Recognition of an Actinomycetospora NTF2 family protein by a minibinder

The surface that the binder covers on this nuclear transport factor 2 family protein from Actinomycetospora is formed by several helices and their adjoining loops. Aromatic side chains lie among small glycines and alanines, with charged residues at the margins.

The target sequence is MTVTVSTDHPNLVRLRGALEALAGGDVEPTVALMHPDVVMINDIGAGPWRELRGRDAVLGFWFAFGGFFAGTFGQEILAGWGFDDGVVLLVHERGEVNGAVFDNRAIYQALLGPDGRMTELRTMDMDRAGIETFWGCALARR

The 91-residue starting binder is MRRRRNRSLFRNLRNVAKVISLFPEFADKILDLMDETDDMEEVVEEVAEDARKRLEEEGDDLSEEEIDQLIKIVKAFVIFLFEVQRRQRRR

Computed backbone of the complex, before any changes:
């Protein structure tokens, strides 16, 4: 087996394409890329969203989180690496809720199964203090 | 033939749009209720009841099963916010 790590690896191209389609309002490539039994593991470790099991739970989290930001949440892929069995992305995430600014760099690690669909997604947050400040401000009593 | 393993609530773009359009409204209600009480289960039940009513009024194409699944997402979101709030208060 030959392991290829590159910025033009087919798996990276496919995942990037799905995320670009999602940003433009087309969810189908993302849904098709996820294994029905996908697991998402989130670095924040908060409640039921620390570990999400199943495609609908993962997508439900994504859409509820995005909806919380009322259309201001955005992602920019800063870098990506493709592997035969995975993709790693460095992503800049930004959004705003009631004047509180979410601003974070995250590492997304996607593992792909034999059929090329995502079976696991891990996120690691690089700017945790900023995230905690955001939630402190966003959840402050009004 | 049916392909159950590949079905998803979110293959229907209307369901995606409903979540994206309704959640700012639910988020405001959730935050207001969290200002009034620390009883997570009370907030979960009240928000879930309101969300079900809203989805039934707006969801001509939503099955009862789809509504149930969307309500699970709403409940999980409320629980998530309470866990984040609890962690913030410990700092």
């Amino acid at each position: 087996m030959t392991v290829t790590v590159s910025t033009d690896h087919p798996n990276l191209v496919r995942l990037r394409g799905a995320l670009e389609a999602l940003a433009g309002g087309d969810v189908e490539p993302t849904v098709a890329l996820m294994h029905p039994d996908v697991v998402m593991i989130n670095d924040i470790g908060a409640g039921p969203w620390r570990e999400l099991r199943g495609r609908d739970a993962v997508l439900g989290f994504w859409f509820a989180f995005g909806g919380f930001f009322a259309g201001t949440f955005g992602q920019e892929i800063l870098a990506g690496w493709g592997f035969d069995d995975g993709v790693v992305l460095l992503v800049h995430e930004r959004g705003e809720v009631n004047g509180a600014v979410f601003d974070n760099r995250a590492i997304y690690q996607a593992l792909l199964g034999p059929d090329g669909r995502m079976t696991e997604l891990r996120t690691m947050d690089m700017d945790r203090a900023g995230i905690e400040t955001f939630w402190g401000c966003a959840l402050a009593r009004r | 033939m049916r392909r159950r393993r590949n079905r998803s609530l979110f293959r229907n773009l209307r369901n995606v749009a409903k979540v994206i359009s309704l959640f700012p409204e639910f988020a405001d209600k959730i935050l207001d209720l969290m200002d009034e009480t620390d009883d997570m289960e009370e907030v979960v039940e009240e928000v879930a009841e309101d969300a079900r009513k809203r989805l039934e009024e707006e969801g001509d194409d939503l099955s009862e099963e789809e509504i149930d699944q969307l309500i699970k997402i709403v409940k999980a979101f409320v629980i998530f916010l309470f866990e984040v709030q609890r962690r913030q208060r410990r700092r």

The binder meets the target with an N-terminal loop and its first and third helices. All structures and effects described here come from computation, with no experimental measurement. Each mutant carries several changes to the binder and is compared with the parent sequence, the best design up to that point.

(1) The first mutant changes phenylalanine 10 to valine, aspartate 32 to asparagine and methionine 34 to tyrosine. Predicted affinity decreases sharply, and no reliable complex emerges. In the parent's loop, Phe10 lies against target Asp56, Leu59, Gly60 and Phe63, while the other two residues contribute little contact. Valine is probably too small to cover that patch.

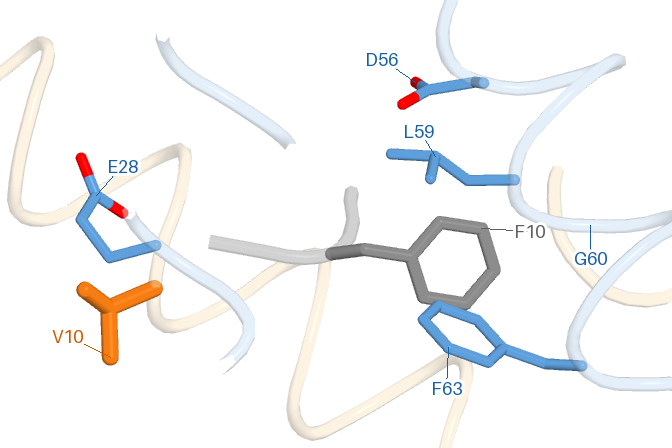
Phenylalanine 10 to valine, laid onto the parent's pose near target Asp56, Leu59 and Phe63, with the old side chain gray, the new one orange and target residues blue. Throughout, dashed lines are the polar contacts of just the one model drawn; the description keeps to bonds found in a majority of the models.

(2) Changing aspartate 35 to methionine, isoleucine 79 to valine and arginine 87 to glutamine leaves predicted affinity essentially unchanged. Binder residue 35 trades target Arg141 for Arg142, Val79 still meets target Pro48, and Gln87 lacks the arginine's hydrogen bond to the target Ile44 backbone. A salt bridge from binder Asp38 to target Arg141 also disappears. These polar links appear dispensable, and the parent stays.

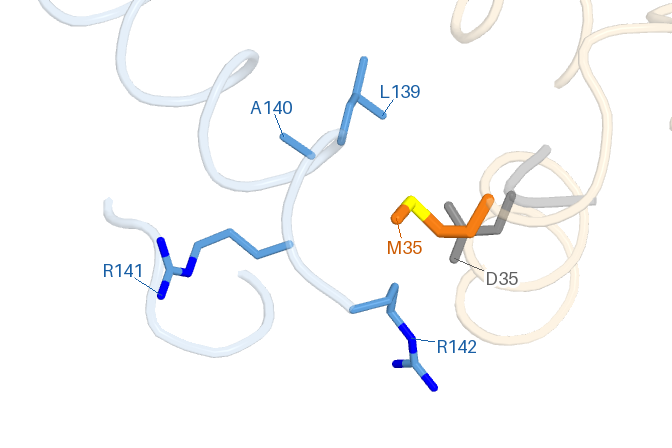
Aspartate 35 to methionine beside target Arg141 and Arg142.

(3) With leucine 81 to phenylalanine, glutamate 83 to methionine and arginine 89 to lysine, predicted affinity decreases greatly. The binder's position becomes uncertain. In its third helix, Leu81 originally rests on target Trp135 and Glu83 on target Ala46 and Gly47. A rigid ring at 81 may crowd the tryptophan, although that change is not isolated.

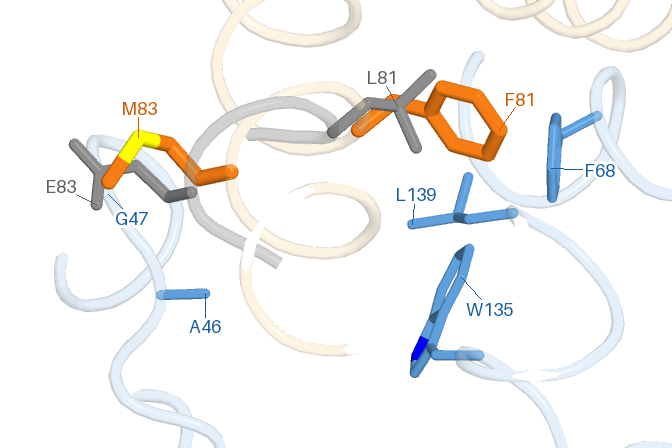
Leucine 81 to phenylalanine and glutamate 83 to methionine, overlaid on the parent's pose near target Ala46, Gly47 and Trp135.

(4) This mutant combines alanine 76 to serine, phenylalanine 77 to tyrosine, arginine 87 to alanine and arginine 91 to proline. A large decrease in predicted affinity follows, with no dependable pose. The parent's Ala76 touches target Pro48, and its Phe77 meets target Trp49 and Phe68, so two hydroxyls enter a nonpolar region. Proline also cannot keep binder Arg91's salt bridge to target Glu132.

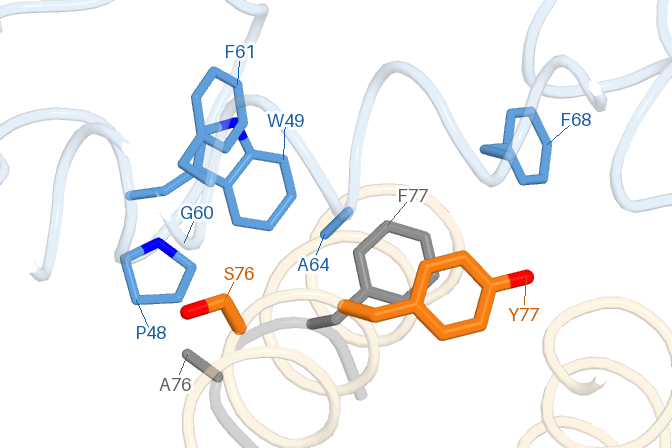
Phenylalanine 77 to tyrosine and alanine 76 to serine, with target Pro48, Trp49 and Phe68.

(5) Leucine 9 to valine, phenylalanine 23 to valine and proline 24 to threonine together increase predicted affinity greatly. Binder Val9 preserves the backbone hydrogen bond to target Asp56. In the first helix, Val23 keeps target Ala64 and Gly67 and adds Phe68, while Thr24 hydrogen-bonds to the target Gly67 backbone, which proline cannot do. A smaller side chain and a new donor plausibly seat this helix better, despite lost links to target Arg141. This mutant becomes the parent sequence.

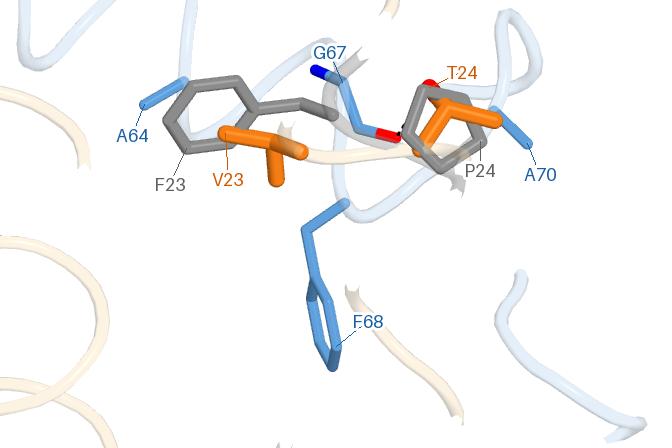
Phenylalanine 23 to valine and proline 24 to threonine, with target Ala64, Gly67, Phe68 and Ala70.

(6) When asparagine 6 changes to proline and phenylalanine 77 to tyrosine, predicted affinity decreases steeply. Binder Pro6 loses a backbone hydrogen bond to target Arg55, and Tyr77 retains target Phe68 but no longer meets Trp49. The added hydroxyl may suit this aromatic site poorly, though the loop change could share the cost.

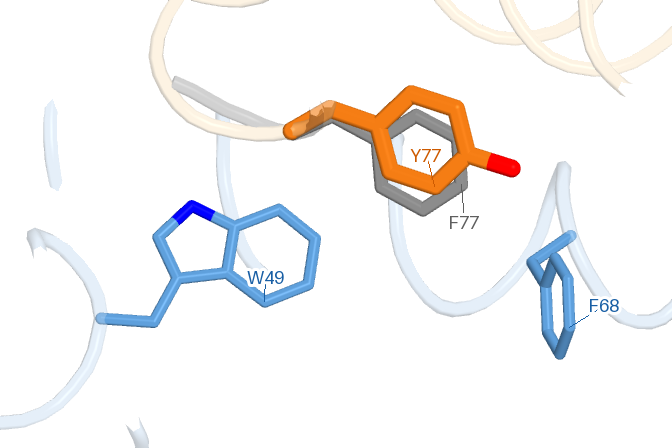
Phenylalanine 77 to tyrosine beside target Trp49 and Phe68.

(7) Arginine 7 to histidine, phenylalanine 10 to valine and isoleucine 79 to methionine bring a large decrease in predicted affinity. No convincing complex forms. The parent's Arg7 only grazes the target and its Ile79 meets Pro48, whereas its Phe10 spans the patch from target Asp56 to Phe63. As in mutant 1, losing that ring is the likeliest cause.

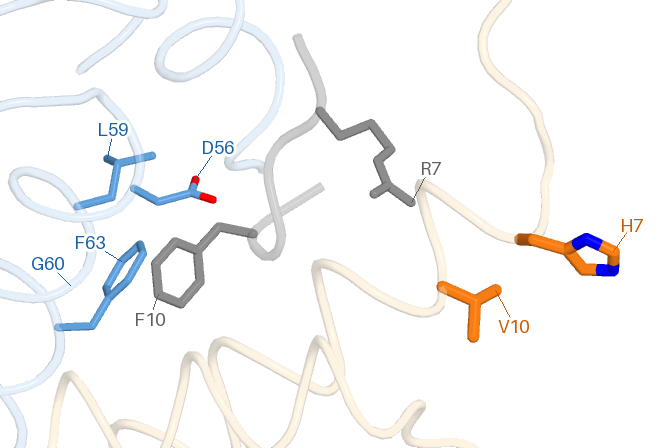
Phenylalanine 10 to valine and arginine 7 to histidine, placed on the parent's pose near target Asp56, Leu59 and Phe63.

(8) For alanine 27 to glycine with leucine 31 to phenylalanine, predicted affinity decreases drastically. The pose is unresolved. In the first helix, the parent's Ala27 rests on target Phe68, and its Leu31 brushes target Phe68, Ala138 and Leu139. Glycine removes a methyl group and tends to weaken helices, while phenylalanine may need more room than is available.

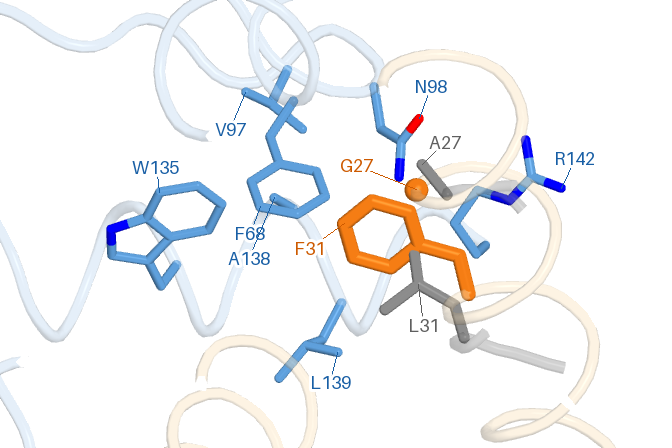
Leucine 31 to phenylalanine and alanine 27 to glycine, with target Phe68, Ala138 and Leu139.

(9) Predicted affinity increases when phenylalanine 80 changes to tyrosine and arginine 87 to alanine. The binder's ring at 80 keeps target Trp135 but exchanges Ala46 and Trp49 for Arg50 and Phe61. Binder Ala87 gives up a hydrogen bond to the target Gly45 backbone, and residues 76 and 79 leave target Pro48. The third helix seems to settle differently, perhaps to the ring's advantage. Both changes are carried forward.

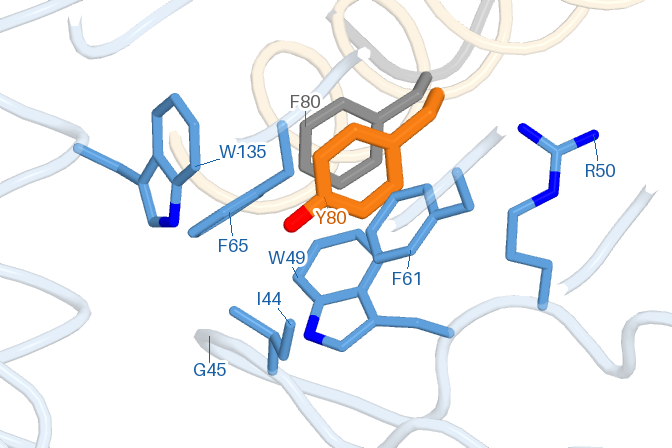
Phenylalanine 80 to tyrosine among target Trp49, Arg50, Phe61 and Trp135.

(10) The next mutant changes serine 8 to asparagine, threonine 24 to valine and valine 84 to leucine. Its predicted affinity decreases severely, and its placement is unreliable. The parent's Ser8 hydrogen-bonds to target Asp56, and its Thr24 to the target Gly67 backbone. Valine has threonine's shape without the hydroxyl. Leucine may also overfill the space binder Val84 occupies against target Trp135 and Leu139.

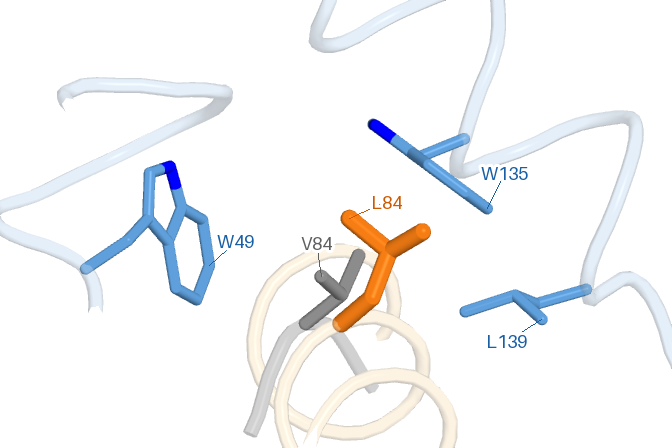
Valine 84 to leucine, laid onto the parent's pose near target Trp135 and Leu139.

(11) Valine 9 to isoleucine, valine 23 to isoleucine and leucine 81 to phenylalanine decrease predicted affinity greatly. No stable arrangement is modelled. Each change enlarges a contacting binder residue: Val9 on target Asp56, Val23 on target Ala64, Gly67 and Phe68, and Leu81 on target Phe68 and Trp135. Crowding is plausible, especially since mutant 3 also carries Phe81.

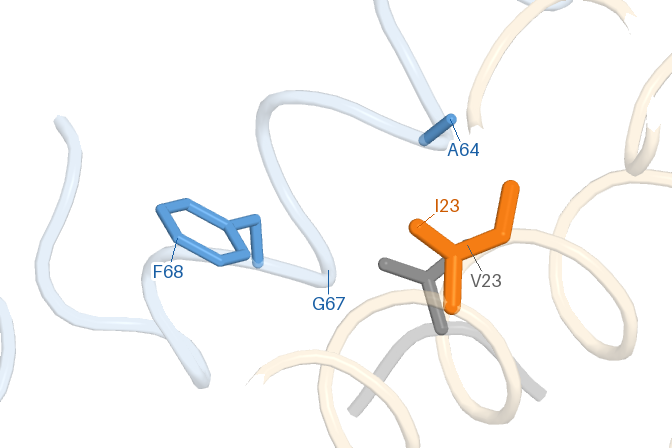
Valine 23 to isoleucine, overlaid on the parent's pose near target Ala64, Gly67 and Phe68.

(12) With serine 8 to aspartate, leucine 13 to tyrosine and phenylalanine 77 to tyrosine, the decrease in predicted affinity is large. The model yields no trustworthy pose. Binder Asp8 would put a negative charge beside target Asp56, and Tyr13 adds bulk where leucine meets target Val27. The parent's Phe77 now lies among target Phe61, Ala64, Phe65 and Phe68, where a hydroxyl may find no partner.

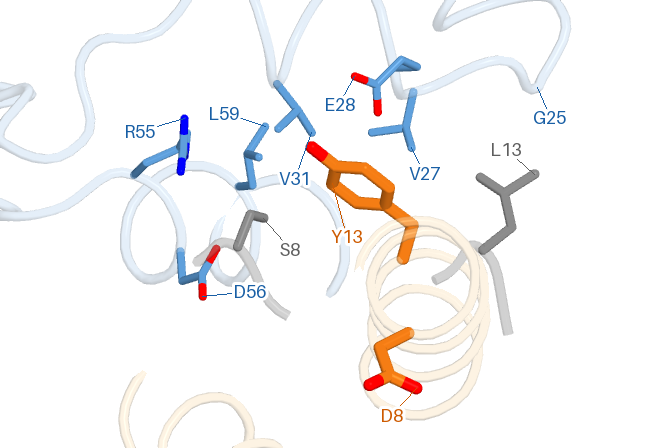
Leucine 13 to tyrosine and serine 8 to aspartate, placed on the parent's pose near target Val27 and Asp56.

(13) Changing isoleucine 20 to threonine and valine 84 to threonine causes predicted affinity to decrease sharply. The complex is poorly defined. The parent's Ile20 contacts target Phe63, and its Val84 contacts target Trp135 and Leu139. Threonine preserves their branching but adds polarity, which is probably costly to bury at either site.

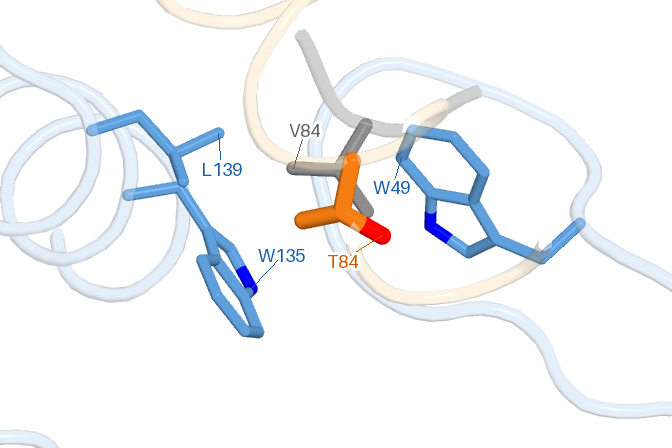
Valine 84 to threonine, laid onto the parent's pose near target Trp135 and Leu139.

(14) Here the changes are valine 16 to tyrosine, isoleucine 20 to phenylalanine, valine 23 to glutamine and aspartate 28 to glutamate. Predicted affinity decreases greatly, without a credible pose. The parent's Val16 and Ile20 both lie against target Phe63, and two new rings may obstruct this approach. Binder Val23's nonpolar contacts and Asp28's salt bridge to target Arg142 are also at risk.

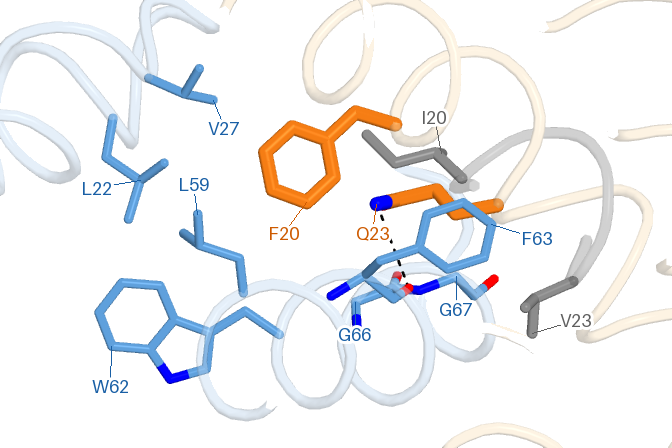
Valine 23 to glutamine and isoleucine 20 to phenylalanine, with target Phe63, Gly66 and Gly67.

(15) Isoleucine 73 to leucine, isoleucine 79 to glutamate, glutamate 83 to phenylalanine and glutamine 85 to aspartate produce a steep decrease in predicted affinity. The binder cannot be placed with certainty. Of the four parent residues, only Ile73 makes firm contact, with target Gly60. The contacts offer no clear explanation.

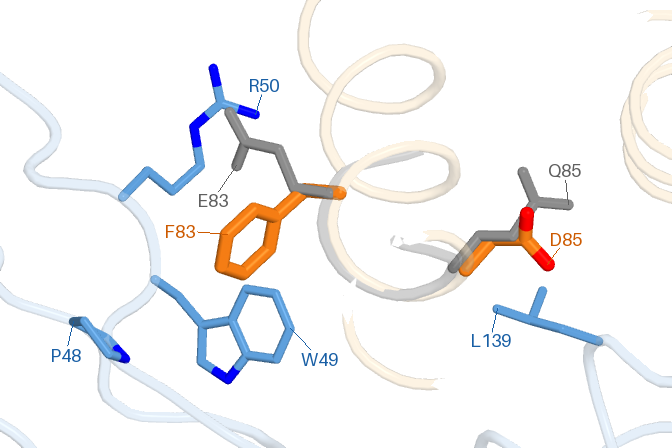
Glutamate 83 to phenylalanine and glutamine 85 to aspartate, overlaid on the parent's pose near target Trp49, Arg50 and Leu139.

(16) After asparagine 6 to arginine, leucine 13 to phenylalanine and glutamine 85 to histidine, predicted affinity decreases drastically. No reliable pose remains. The parent's Asn6 and Gln85 only skim the target, while its Leu13 rests on target Val27. Together with mutant 12, this suggests that a ring fits poorly at 13, although binder Arg6 might also repel target Arg55.

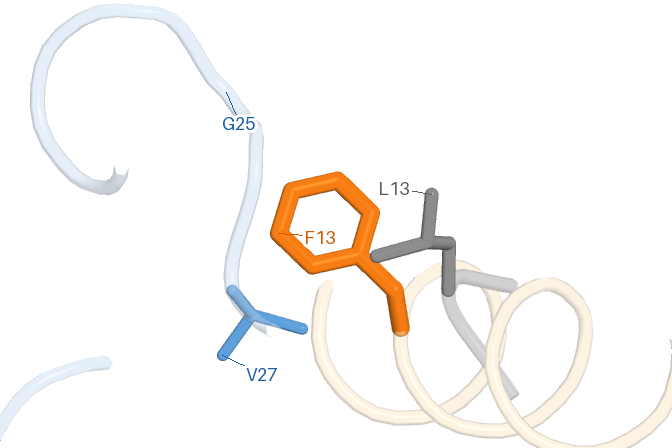
Leucine 13 to phenylalanine, placed on the parent's pose near target Gly25 and Val27.

(17) A mutant with leucine 13 to proline, valine 16 to alanine, alanine 87 to phenylalanine and glutamine 88 to leucine shows increased predicted affinity. Binder Pro13 and Ala16 largely release target Val27, though Ala16 keeps target Phe63. Binder Phe87 makes only glancing contacts. Binder Leu88 forfeits glutamine's hydrogen bonds to the backbone of target Glu132 and Gly136, and lies against Glu132 and Trp135. Nonpolar packing there may explain the gain, but no change is isolated. This becomes the parent sequence.

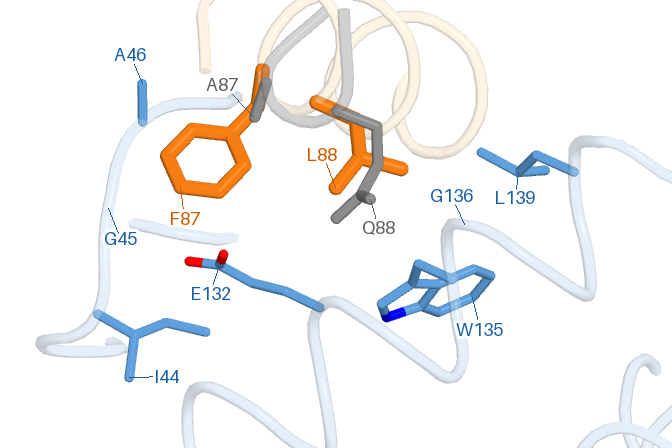
Glutamine 88 to leucine and alanine 87 to phenylalanine, with target Gly45, Ala46, Glu132 and Trp135.

(18) Aspartate 28 to tryptophan, tyrosine 80 to isoleucine and leucine 81 to methionine decrease predicted affinity. Binder Trp28 gains contact with target Asn98, and Met81 retains leucine's partners, target Phe68 and Trp135. Binder Ile80 holds target Trp49 and Phe61 but misses Trp135, which probably accounts for the loss.

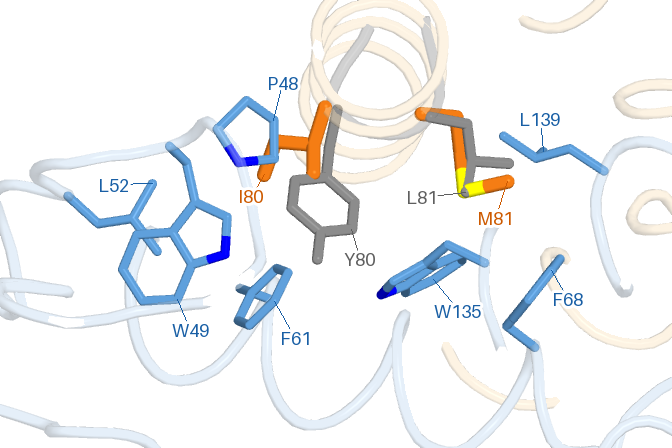
Tyrosine 80 to isoleucine and leucine 81 to methionine, with target Trp49, Phe61, Phe68 and Trp135.

(19) With valine 23 to aspartate, aspartate 32 to tyrosine, tyrosine 80 to isoleucine and leucine 88 to phenylalanine, predicted affinity decreases. Binder Ile80 again misses target Trp135, Asp23 loses target Phe68, and Tyr32 gives up a salt bridge to target Arg142. Binder Phe88 keeps leucine's contacts. The complex survives even a charge at 23, so polarity there is unlikely to explain mutant 14 by itself.

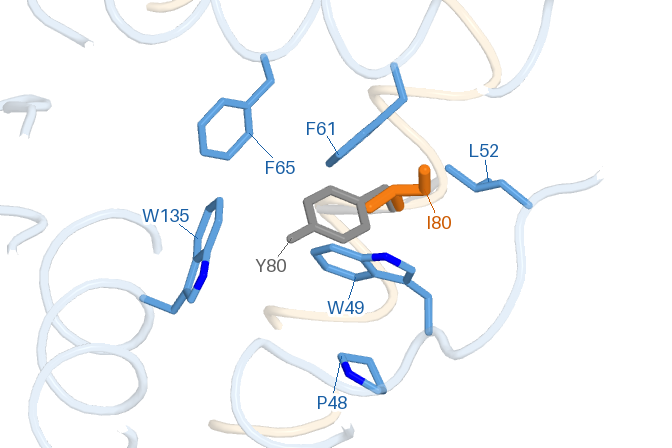
Tyrosine 80 to isoleucine among target Trp49, Phe61 and Trp135.

The best design is mutant 17, which includes the changes of mutants 5 and 9. Its modelled interface is confident, and its predicted affinity is far above that of the starting binder.

Its sequence is MRRRRNRSVFRNPRNAAKVISLVTEFADKILDLMDETDDMEEVVEEVAEDARKRLEEEGDDLSEEEIDQLIKIVKAFVIYLFEVQRFLRRR

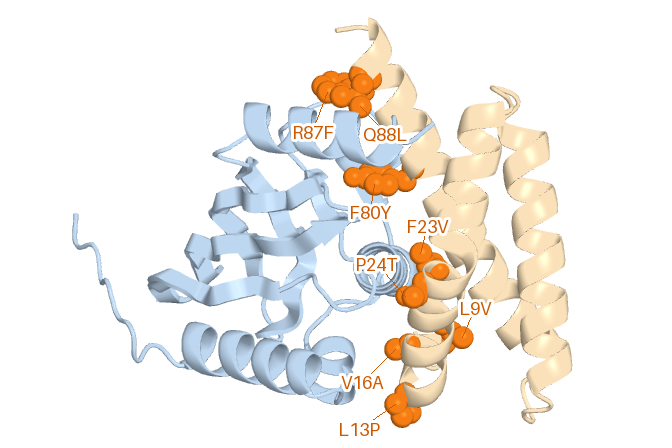
The final complex, with the target pale blue, the binder pale orange and side chains that differ from the start as orange spheres.

The predictions favor a binder that covers the target's aromatic residues with closely fitted, mostly nonpolar side chains, although the grouped changes make each preference an inference. The loop does best with phenylalanine at 10 against target Leu59 and Phe63, and with serine at 8 bonding to target Asp56. The first helix favors compact residues at 16, 23 and 27, isoleucine at 20, and threonine at 24 to bond to the target Gly67 backbone. The third helix favors phenylalanine at 77 among the target's phenylalanines, tyrosine at 80 spanning target Trp49, Phe61 and Trp135, and aliphatic residues at 81, 84 and 88 around that last tryptophan.

The predictions disfavor rings at binder positions 13 and 81, a hydroxyl at 77, smaller side chains at 10 and 80, and added bulk or polarity at 84. Polar links to target Arg141 and to the loop around target Gly45 appear expendable.